# Nanobody variants against a DUF559 protein

The target was a DUF559 domain-containing protein from Flavobacteriia.

Target sequence: MWKGAPASNFGLARQLRVRLTAAELLMWDKLKNKQFKGYKFRRQHPIHKFIVDFYCHELKLIIEIDGKYHDAEEQQIEDFKRSELLQFQGLHEIRFNNEEIINDIDLVLKKLTGLINSLPQP

Starting nanobody, numbered sequentially along the chain: QVQLQESGGGLVQAGGSLRLSCTTSGRTDGIALISWFRQAPGEEREFVGAIELSSGSLYYADSVKGRFTISRDNAKNTFYLQMNSLKTEDTAVYYCAALWVNPDGLSDLSIYWGQGTQVTVSS

Predicted starting complex, target first:
């Protein structure tokens, strides 16, 4: 049995777990199972050509964890173009860095609540 | 399961130093983050600092930045909180905690806590 099981299944699962940062894991722990205000968030969700860290369809809300991508002008231009595309689609985006999440997840959740309260209700 | 044991707490004069230890045991290969928290009487638990195991990245609360340092000894499964330039405001029970991820899936996330160790800073 175990000799016939593909080792790649266990290796892939461990590899995917290692690729996630502690900040991503901590945020997901607070969003999973509709535990944040009853909203369903999806992890690693494709939107157009992008994969976003967390997405709630009911809110049209994207949450990104963005720790290190602001040092090059070319990267800043691509981020701006991405934000314009998302806004045109009626998607709302909020970004947190790793430090905010690791240091004070409760404050991050408070900021999320404030954003959600400011969103247009259908 | 992961177990955490803090040690190194005690009484110290303001301006002094103290080194806390957090020894981990059990299924430690699932640990993604080791964090230090503190709680003074009648207050909520406050984040102090953390080390992300995969990257070695270090995080500190503003109130301790520059005074406290987190380090790791992999051979002993032990993490340290070096506390320098201690202030009376640093008096608290200090806890270490582990963010643990089941190797088989992310739906099985857990936080394990140590028992805490008292740090008292006298003026």
């Amino acid at each position: 049995m175990w000799k016939g099981a593909p080792a790649s299944n266990f290796g892939l699962a461990r590899q995917l777990r290692v690729r996630l940062t502690a900040a991503e894991l901590l945020m997901w722990d607070k969003l999973k199972n509709k535990q944040f205000k009853g909203y369903k968030f999806r992890r690693q969700h494709p939107i157009h050509k992008f994969i976003v860290d967390f997405y709630c369809h009911e809110l049209k809300l994207i949450i990104e964890i963005d720790g290190k991508y602001h040092d090059a002008e070319e990267q800043q231009i691509e981020d701006f173009k991405r934000s314009e595309l998302l806004q045109f689609q009626g998607l709302h985006e909020i970004r947190f860095n790793n430090e905010e999440i690791i240091n004070d997840i409760d404050l991050v959740l408070k900021k999320l609540t404030g954003l959600i309260n400011s969103l247009p209700q259908p | 399961q992961v177990q955490l044991q803090e040690s190194g707490g005690g009484l110290v004069q303001a301006g002094g130093s103290l080194r806390l230890s957090c020894t981990t045991s059990g299924r430690t290969d699932g640990i993604a983050l080791i964090s230090w928290f503190r709680q003074a009487p009648g207050e909520e638990r406050e984040f102090v600092g953390a080390i992300e195991l995969s990257s070695g990245s270090l995080y500190y609360a503003d109130s301790v930045k520059g005074r406290f340092t987190i380090s790791r000894d992999n051979a002993k499964n032990t993490f340290y909180l070096q506390m320098n330039s201690l202030k009376t405001e640093d008096t608290a029970v200090y806890y270490c905690a582990a963010l643990w991820v089941n190797p088989d899936g992310l739906s099985d996330l857990s936080i394990y806590w140590g028992q805490g160790t008292q740090v008292t800073v006298s003026s």

All structures and changes in binding described here were predicted by computation, and none was measured.

## CDR3 and CDR2 against the target helices

The first step made L99D/P103Y in the binder's CDR3, where L99 rested on target L26 and P103 had no lasting contact. Predicted binding was greatly reduced, and the start remained the working design. No reliable pose emerged. A carboxylate beside a leucine was a plausible cost, but so was losing a proline that may have shaped the loop.

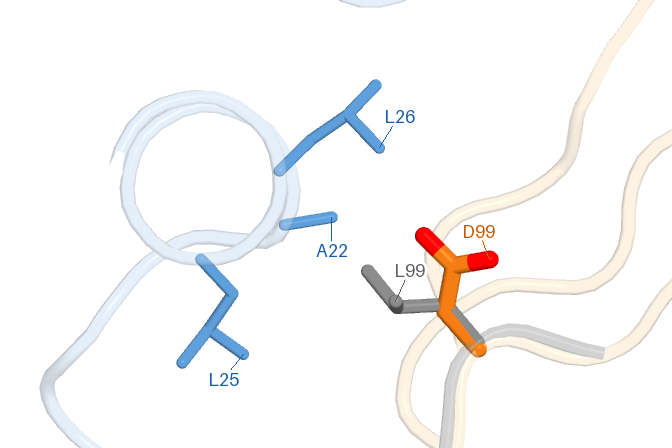
L99D, with the old side chain in gray, the new one in orange, and target A22, L25 and L26 in blue. In every panel, a dashed line is a polar contact in that particular model; only those that persist from model to model count as bonds in the text.

Y59F removed the hydroxyl from a CDR2 tyrosine lying against target N98, E99 and I102. It was predicted to weaken binding and was dropped. The variant could not be placed with confidence, but the hydroxyl may have suited the polar side chains bordering I102.

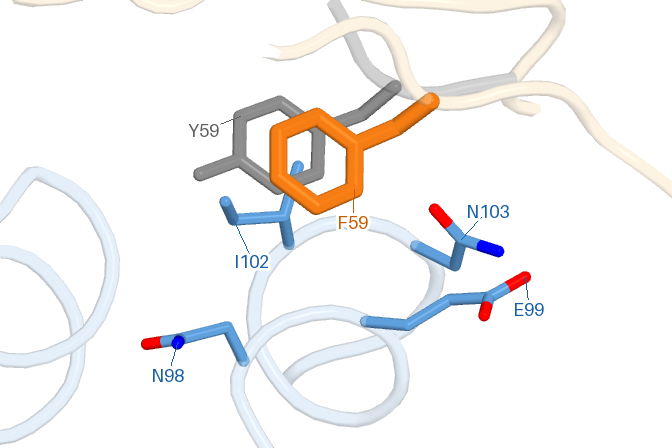
Y59F beside target N98, E99, I102 and N103.

In CDR3, L109F enlarged a side chain that touched target L25 and D29. Predicted affinity was lower, so leucine stayed. The pose was uncertain, though a rigid ring may have been too bulky against this helix.

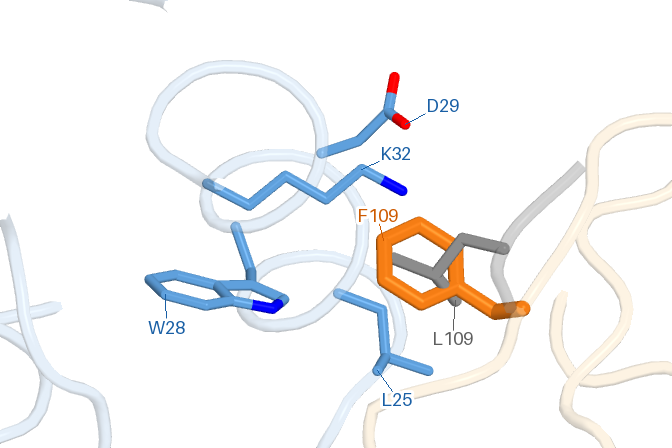
L109F with target L25, W28, D29 and K32.

L58T/V101T changed a CDR2 leucine with no steady contact and a CDR3 valine that met target L25. The pair was predicted to destabilize the complex severely and was discarded. There was no dependable structure. Threonine would have brought a hydroxyl to a nonpolar contact at 101, but the mutation at 58 could also have contributed.

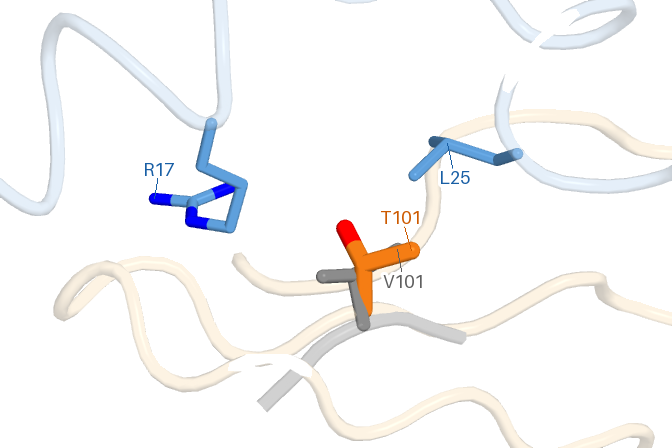
V101T near target R17 and L25.

L109V shortened the leucine lying on target L25 and D29. Predicted binding was greatly improved, and this became the working design. V109 kept the contact with target D29 and made a backbone hydrogen bond to target K32, while binder I111 also reached that aspartate. The smaller side chain probably let the loop settle closer, which fitted the result with phenylalanine.

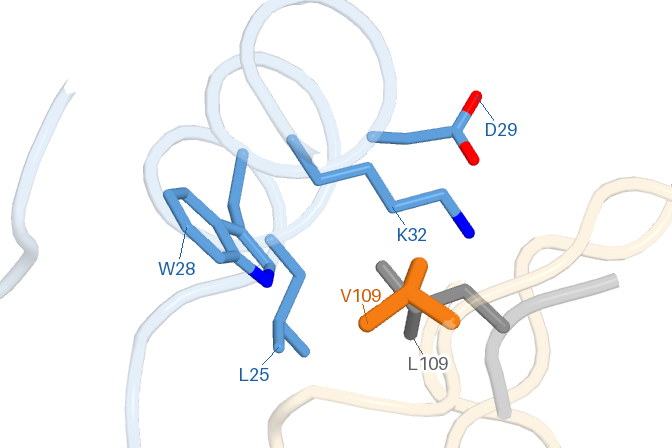
L109V with target L25, W28, D29 and K32.

L99Y/V101L enlarged two CDR3 residues: L99, now touching target A22, L25 and L26, and V101, still on L25. Predicted affinity fell sharply, and neither mutation was kept. No clear pose formed. Crowding around L25 seemed likely, although either residue could have caused it.

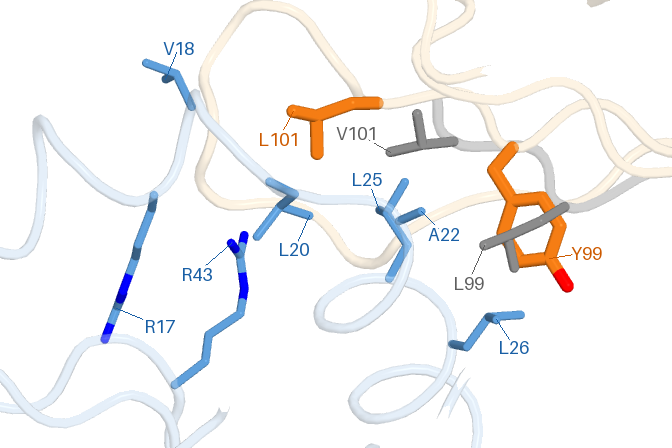
L99Y/V101L among target residues including A22, L25 and L26.

The next step, A32T/Y59F, altered a CDR1 alanine that grazed target A22 and L25, along with the tyrosine on target E99 and I102. It was predicted to weaken binding greatly and was set aside, with no trustworthy pose. Y59F alone had cost less, hinting at an added penalty from threonine, though that comparison predated L109V.

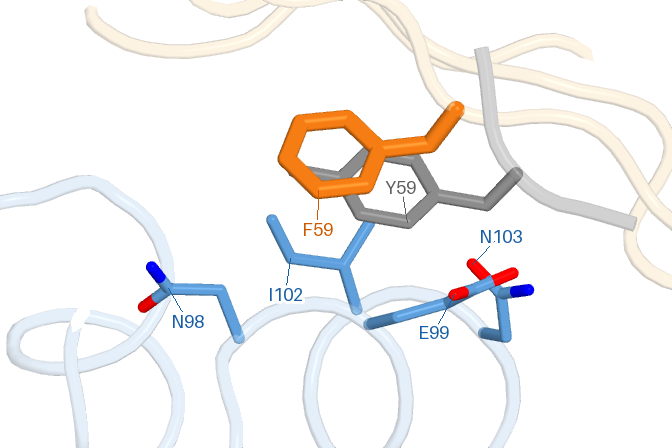
Y59F with target N98, E99, I102 and N103.

Y59I replaced the same ring over target E99 and I102 with a branched aliphatic chain. Predicted affinity was far lower, and tyrosine was retained. The binder's placement was unresolved, but hydrophobicity alone apparently could not substitute for a flat ring with a polar tip.

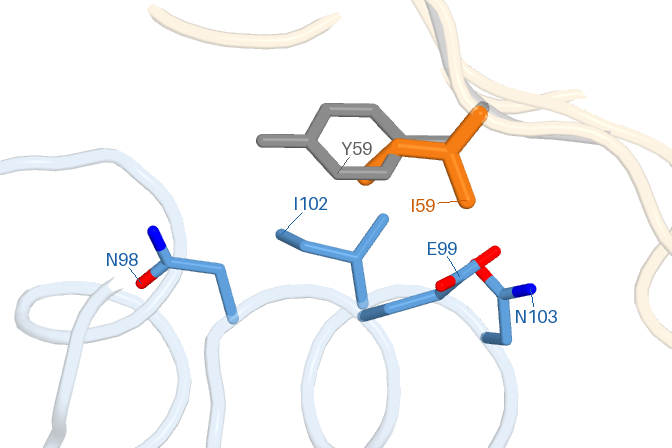
Y59I facing target N98, E99, I102 and N103.

## CDR3 between the target's helix and loops

L106Y changed a CDR3 leucine that lay on target L20 and hydrogen-bonded through its backbone to target R43. Predicted binding was essentially unchanged, so the working design kept leucine. Y106 touched target R17, V18 and L20 and hydrogen-bonded to the V18 backbone, but the R43 bond was gone. The gains and the loss may have cancelled.

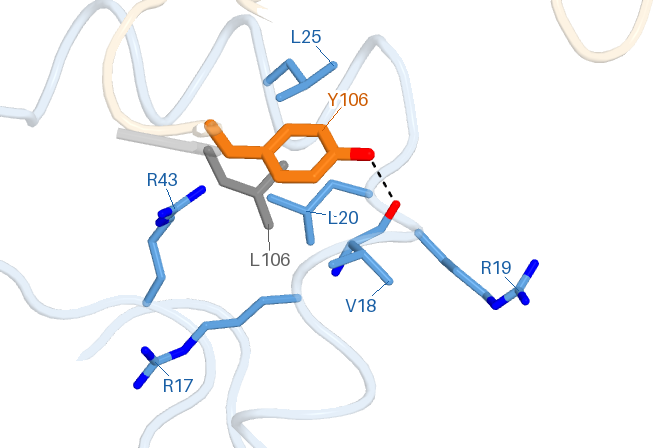
L106Y near target residues including R17, V18, L20 and R43.

L99R put a long, positive side chain where leucine met target A22, L25 and L26. The mutation was predicted to destabilize the complex greatly and was rejected. It gave no reliable pose. Those three nonpolar residues presumably offered little compensation for stripping water from a charge.

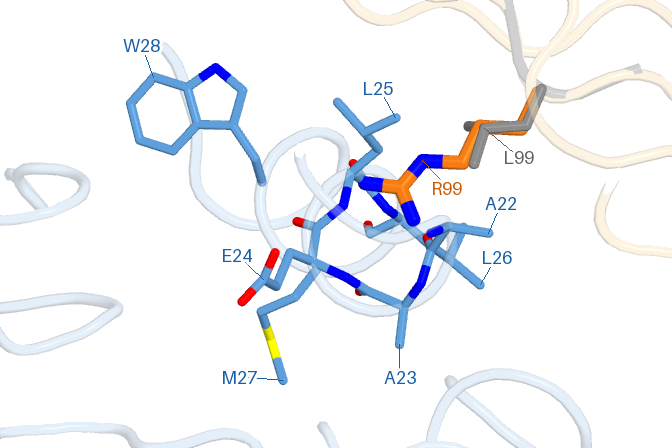
L99R against the target stretch from A22 to W28.

S107L replaced a CDR3 serine that only brushed target W28 and R43. Predicted affinity stayed about the same, and serine remained. Leucine did settle against target L20 and R43, so the added nonpolar contact seemed to bring no net benefit.

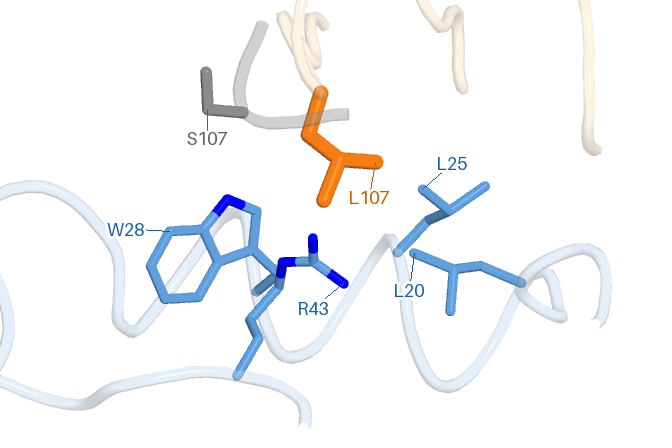
S107L with target L20, L25, W28 and R43.

G105D gave a side chain to a CDR3 glycine with no persistent target contact. It was predicted to strengthen binding and joined L109V in the working design. D105 made no steady contact either, but binder S107 gained a backbone hydrogen bond to target W28, and V109 now touched target L25 and W28. The effect was probably indirect, perhaps through restricting a flexible loop.

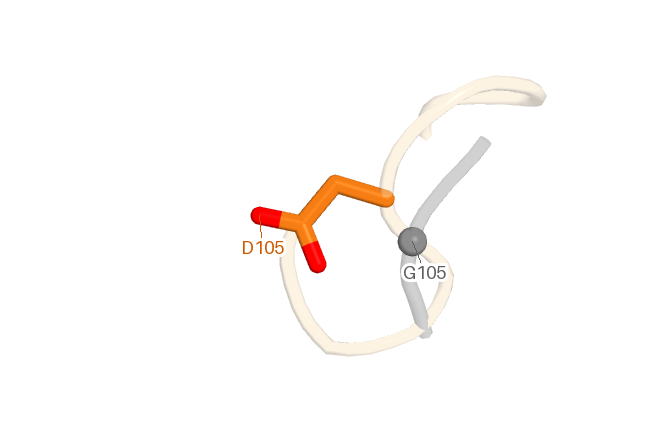
G105D, with no target residue close enough to be drawn.

## CDR1 and the middle of CDR3

D29N neutralized the binder's own D29, a CDR1 residue without a stable partner on the target. Predicted binding was about the same, and the mutation was not kept. Asparagine found no partner either, suggesting that this charge mattered little.

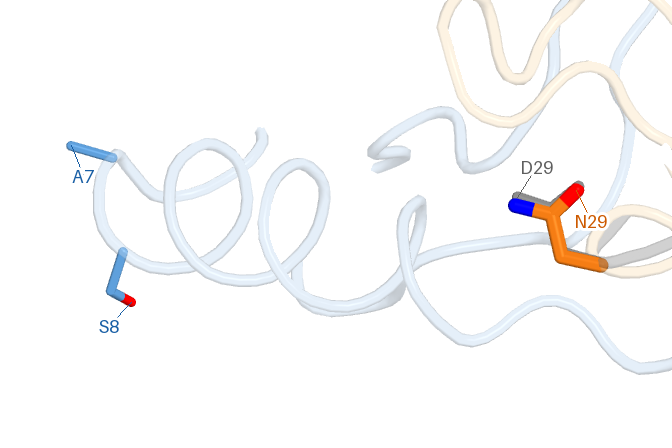
Binder D29N with target A7 and S8.

D29P/S107D changed that same CDR1 residue together with the serine whose backbone bonded to target W28. The pair was predicted to stabilize the complex, and both mutations were carried forward. D107 kept the backbone bond and added a salt bridge to target R43, whereas P29 made no lasting contact. The charge pair was an attractive explanation, but proline might also have stiffened CDR1, and neither mutation was tried alone.

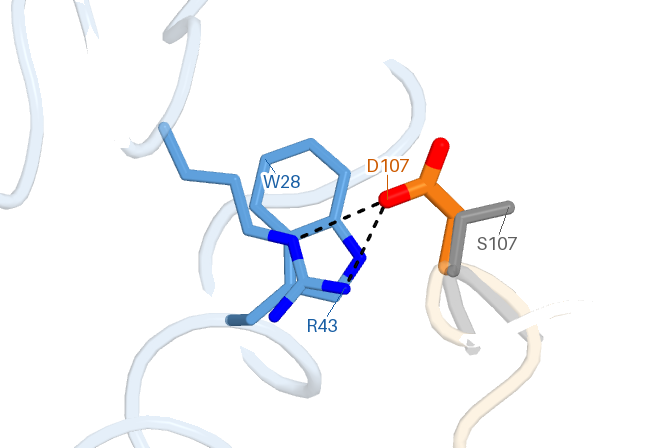
S107D beside target W28 and R43.

## The hydrophobic contacts of CDR2 and CDR3

Y59W/L99D altered both the tyrosine on target N98, E99 and I102 and the leucine on target A22, L25 and L26. Predicted binding dropped steeply, leaving the working design as it was. No convincing pose was found. Aspartate again faced a nonpolar patch, but its effect could not be separated from that of the larger ring.

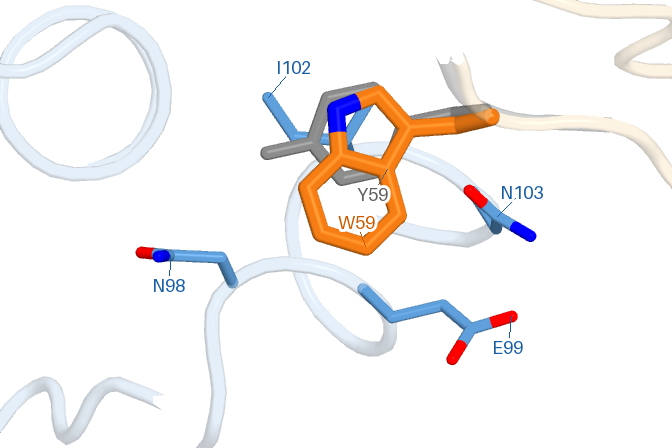
Y59W with target N98, E99, I102 and N103.

L106I moved the branch point of the leucine that touched target L20 and bonded through its backbone to target R43. Predicted affinity was lower, and leucine stayed. I106 leaned on R43 but lost that bond and the L20 contact, while binder V109 lost target W28. Since tyrosine had also given up the bond yet kept L20, reaching L20 may have been what mattered.

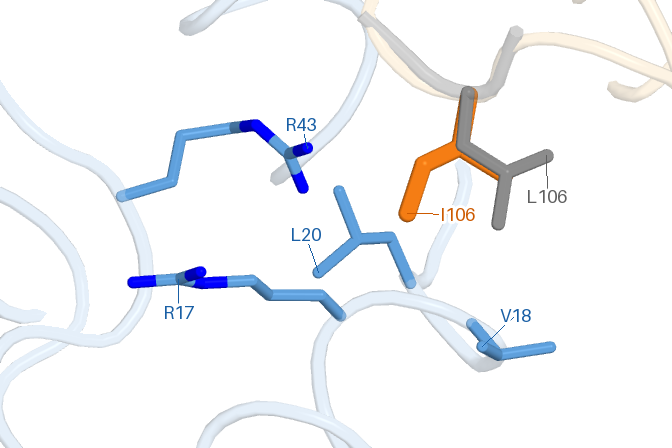
L106I near target R17, V18, L20 and R43.

L99W substituted a large aromatic for the leucine on target A22, L25 and L26. It was predicted to weaken binding severely and was not adopted. W99 lay on target L25, L26 and D29, and the whole binder shifted. Binder L33 traded target I102 for L25, F47 traded N103 for L26, and target A22 touched Y59 instead of packing against E52. The indole was probably too big for the original arrangement.

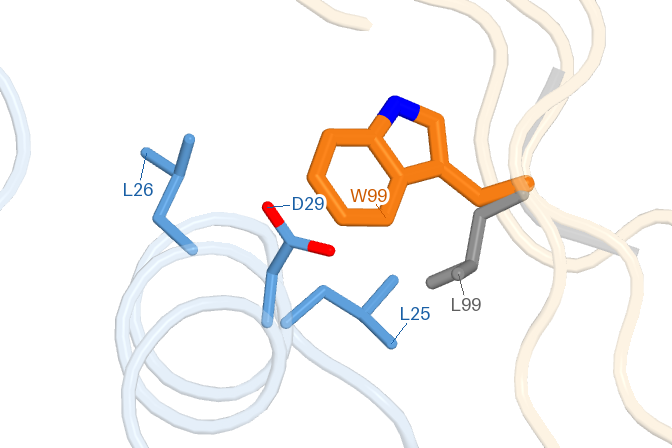
L99W with target L25, L26 and D29.

## The whole interface

The best design carried D29P/G105D/S107D/L109V. Its predicted affinity was far higher than that of the start, and its interface was modelled with confidence.

Final sequence: QVQLQESGGGLVQAGGSLRLSCTTSGRTPGIALISWFRQAPGEEREFVGAIELSSGSLYYADSVKGRFTISRDNAKNTFYLQMNSLKTEDTAVYYCAALWVNPDDLDDVSIYWGQGTQVTVSS

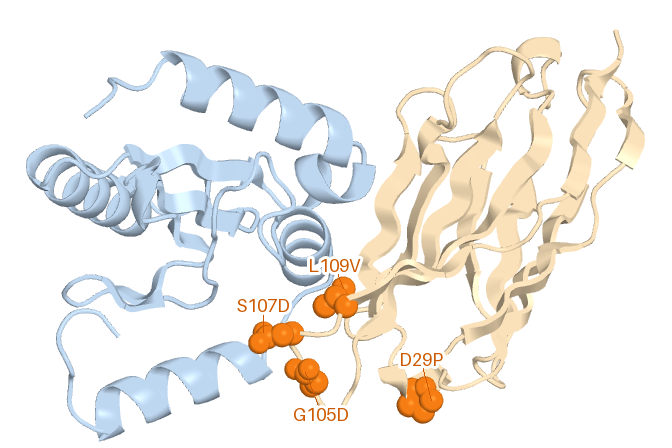
The final complex, with the target in pale blue, the binder in pale orange and the side chains that differ from the start as orange spheres.

The predictions favored modestly sized hydrophobic residues against the target helix from A22 to D29: binder L99, V101, I111 and especially valine at 109. On the other helix they favored tyrosine at 59 over target N98, E99 and I102. Around these, binder L33 and F47 touched target I102, E52 bonded to the A22 backbone, the Y60 backbone bonded to N103, and K65 paired with E99, although none of those binder positions was varied.

Toward the target's loops, the preference was for a residue at 106 that reached target L20, and for aspartate over glycine at 105. An aspartate at 107 facing target R43 was favored in company with binder P29. The predictions argued against charge or aromatic bulk at 99, phenylalanine at 109, isoleucine at 106, and replacing the tyrosine at 59.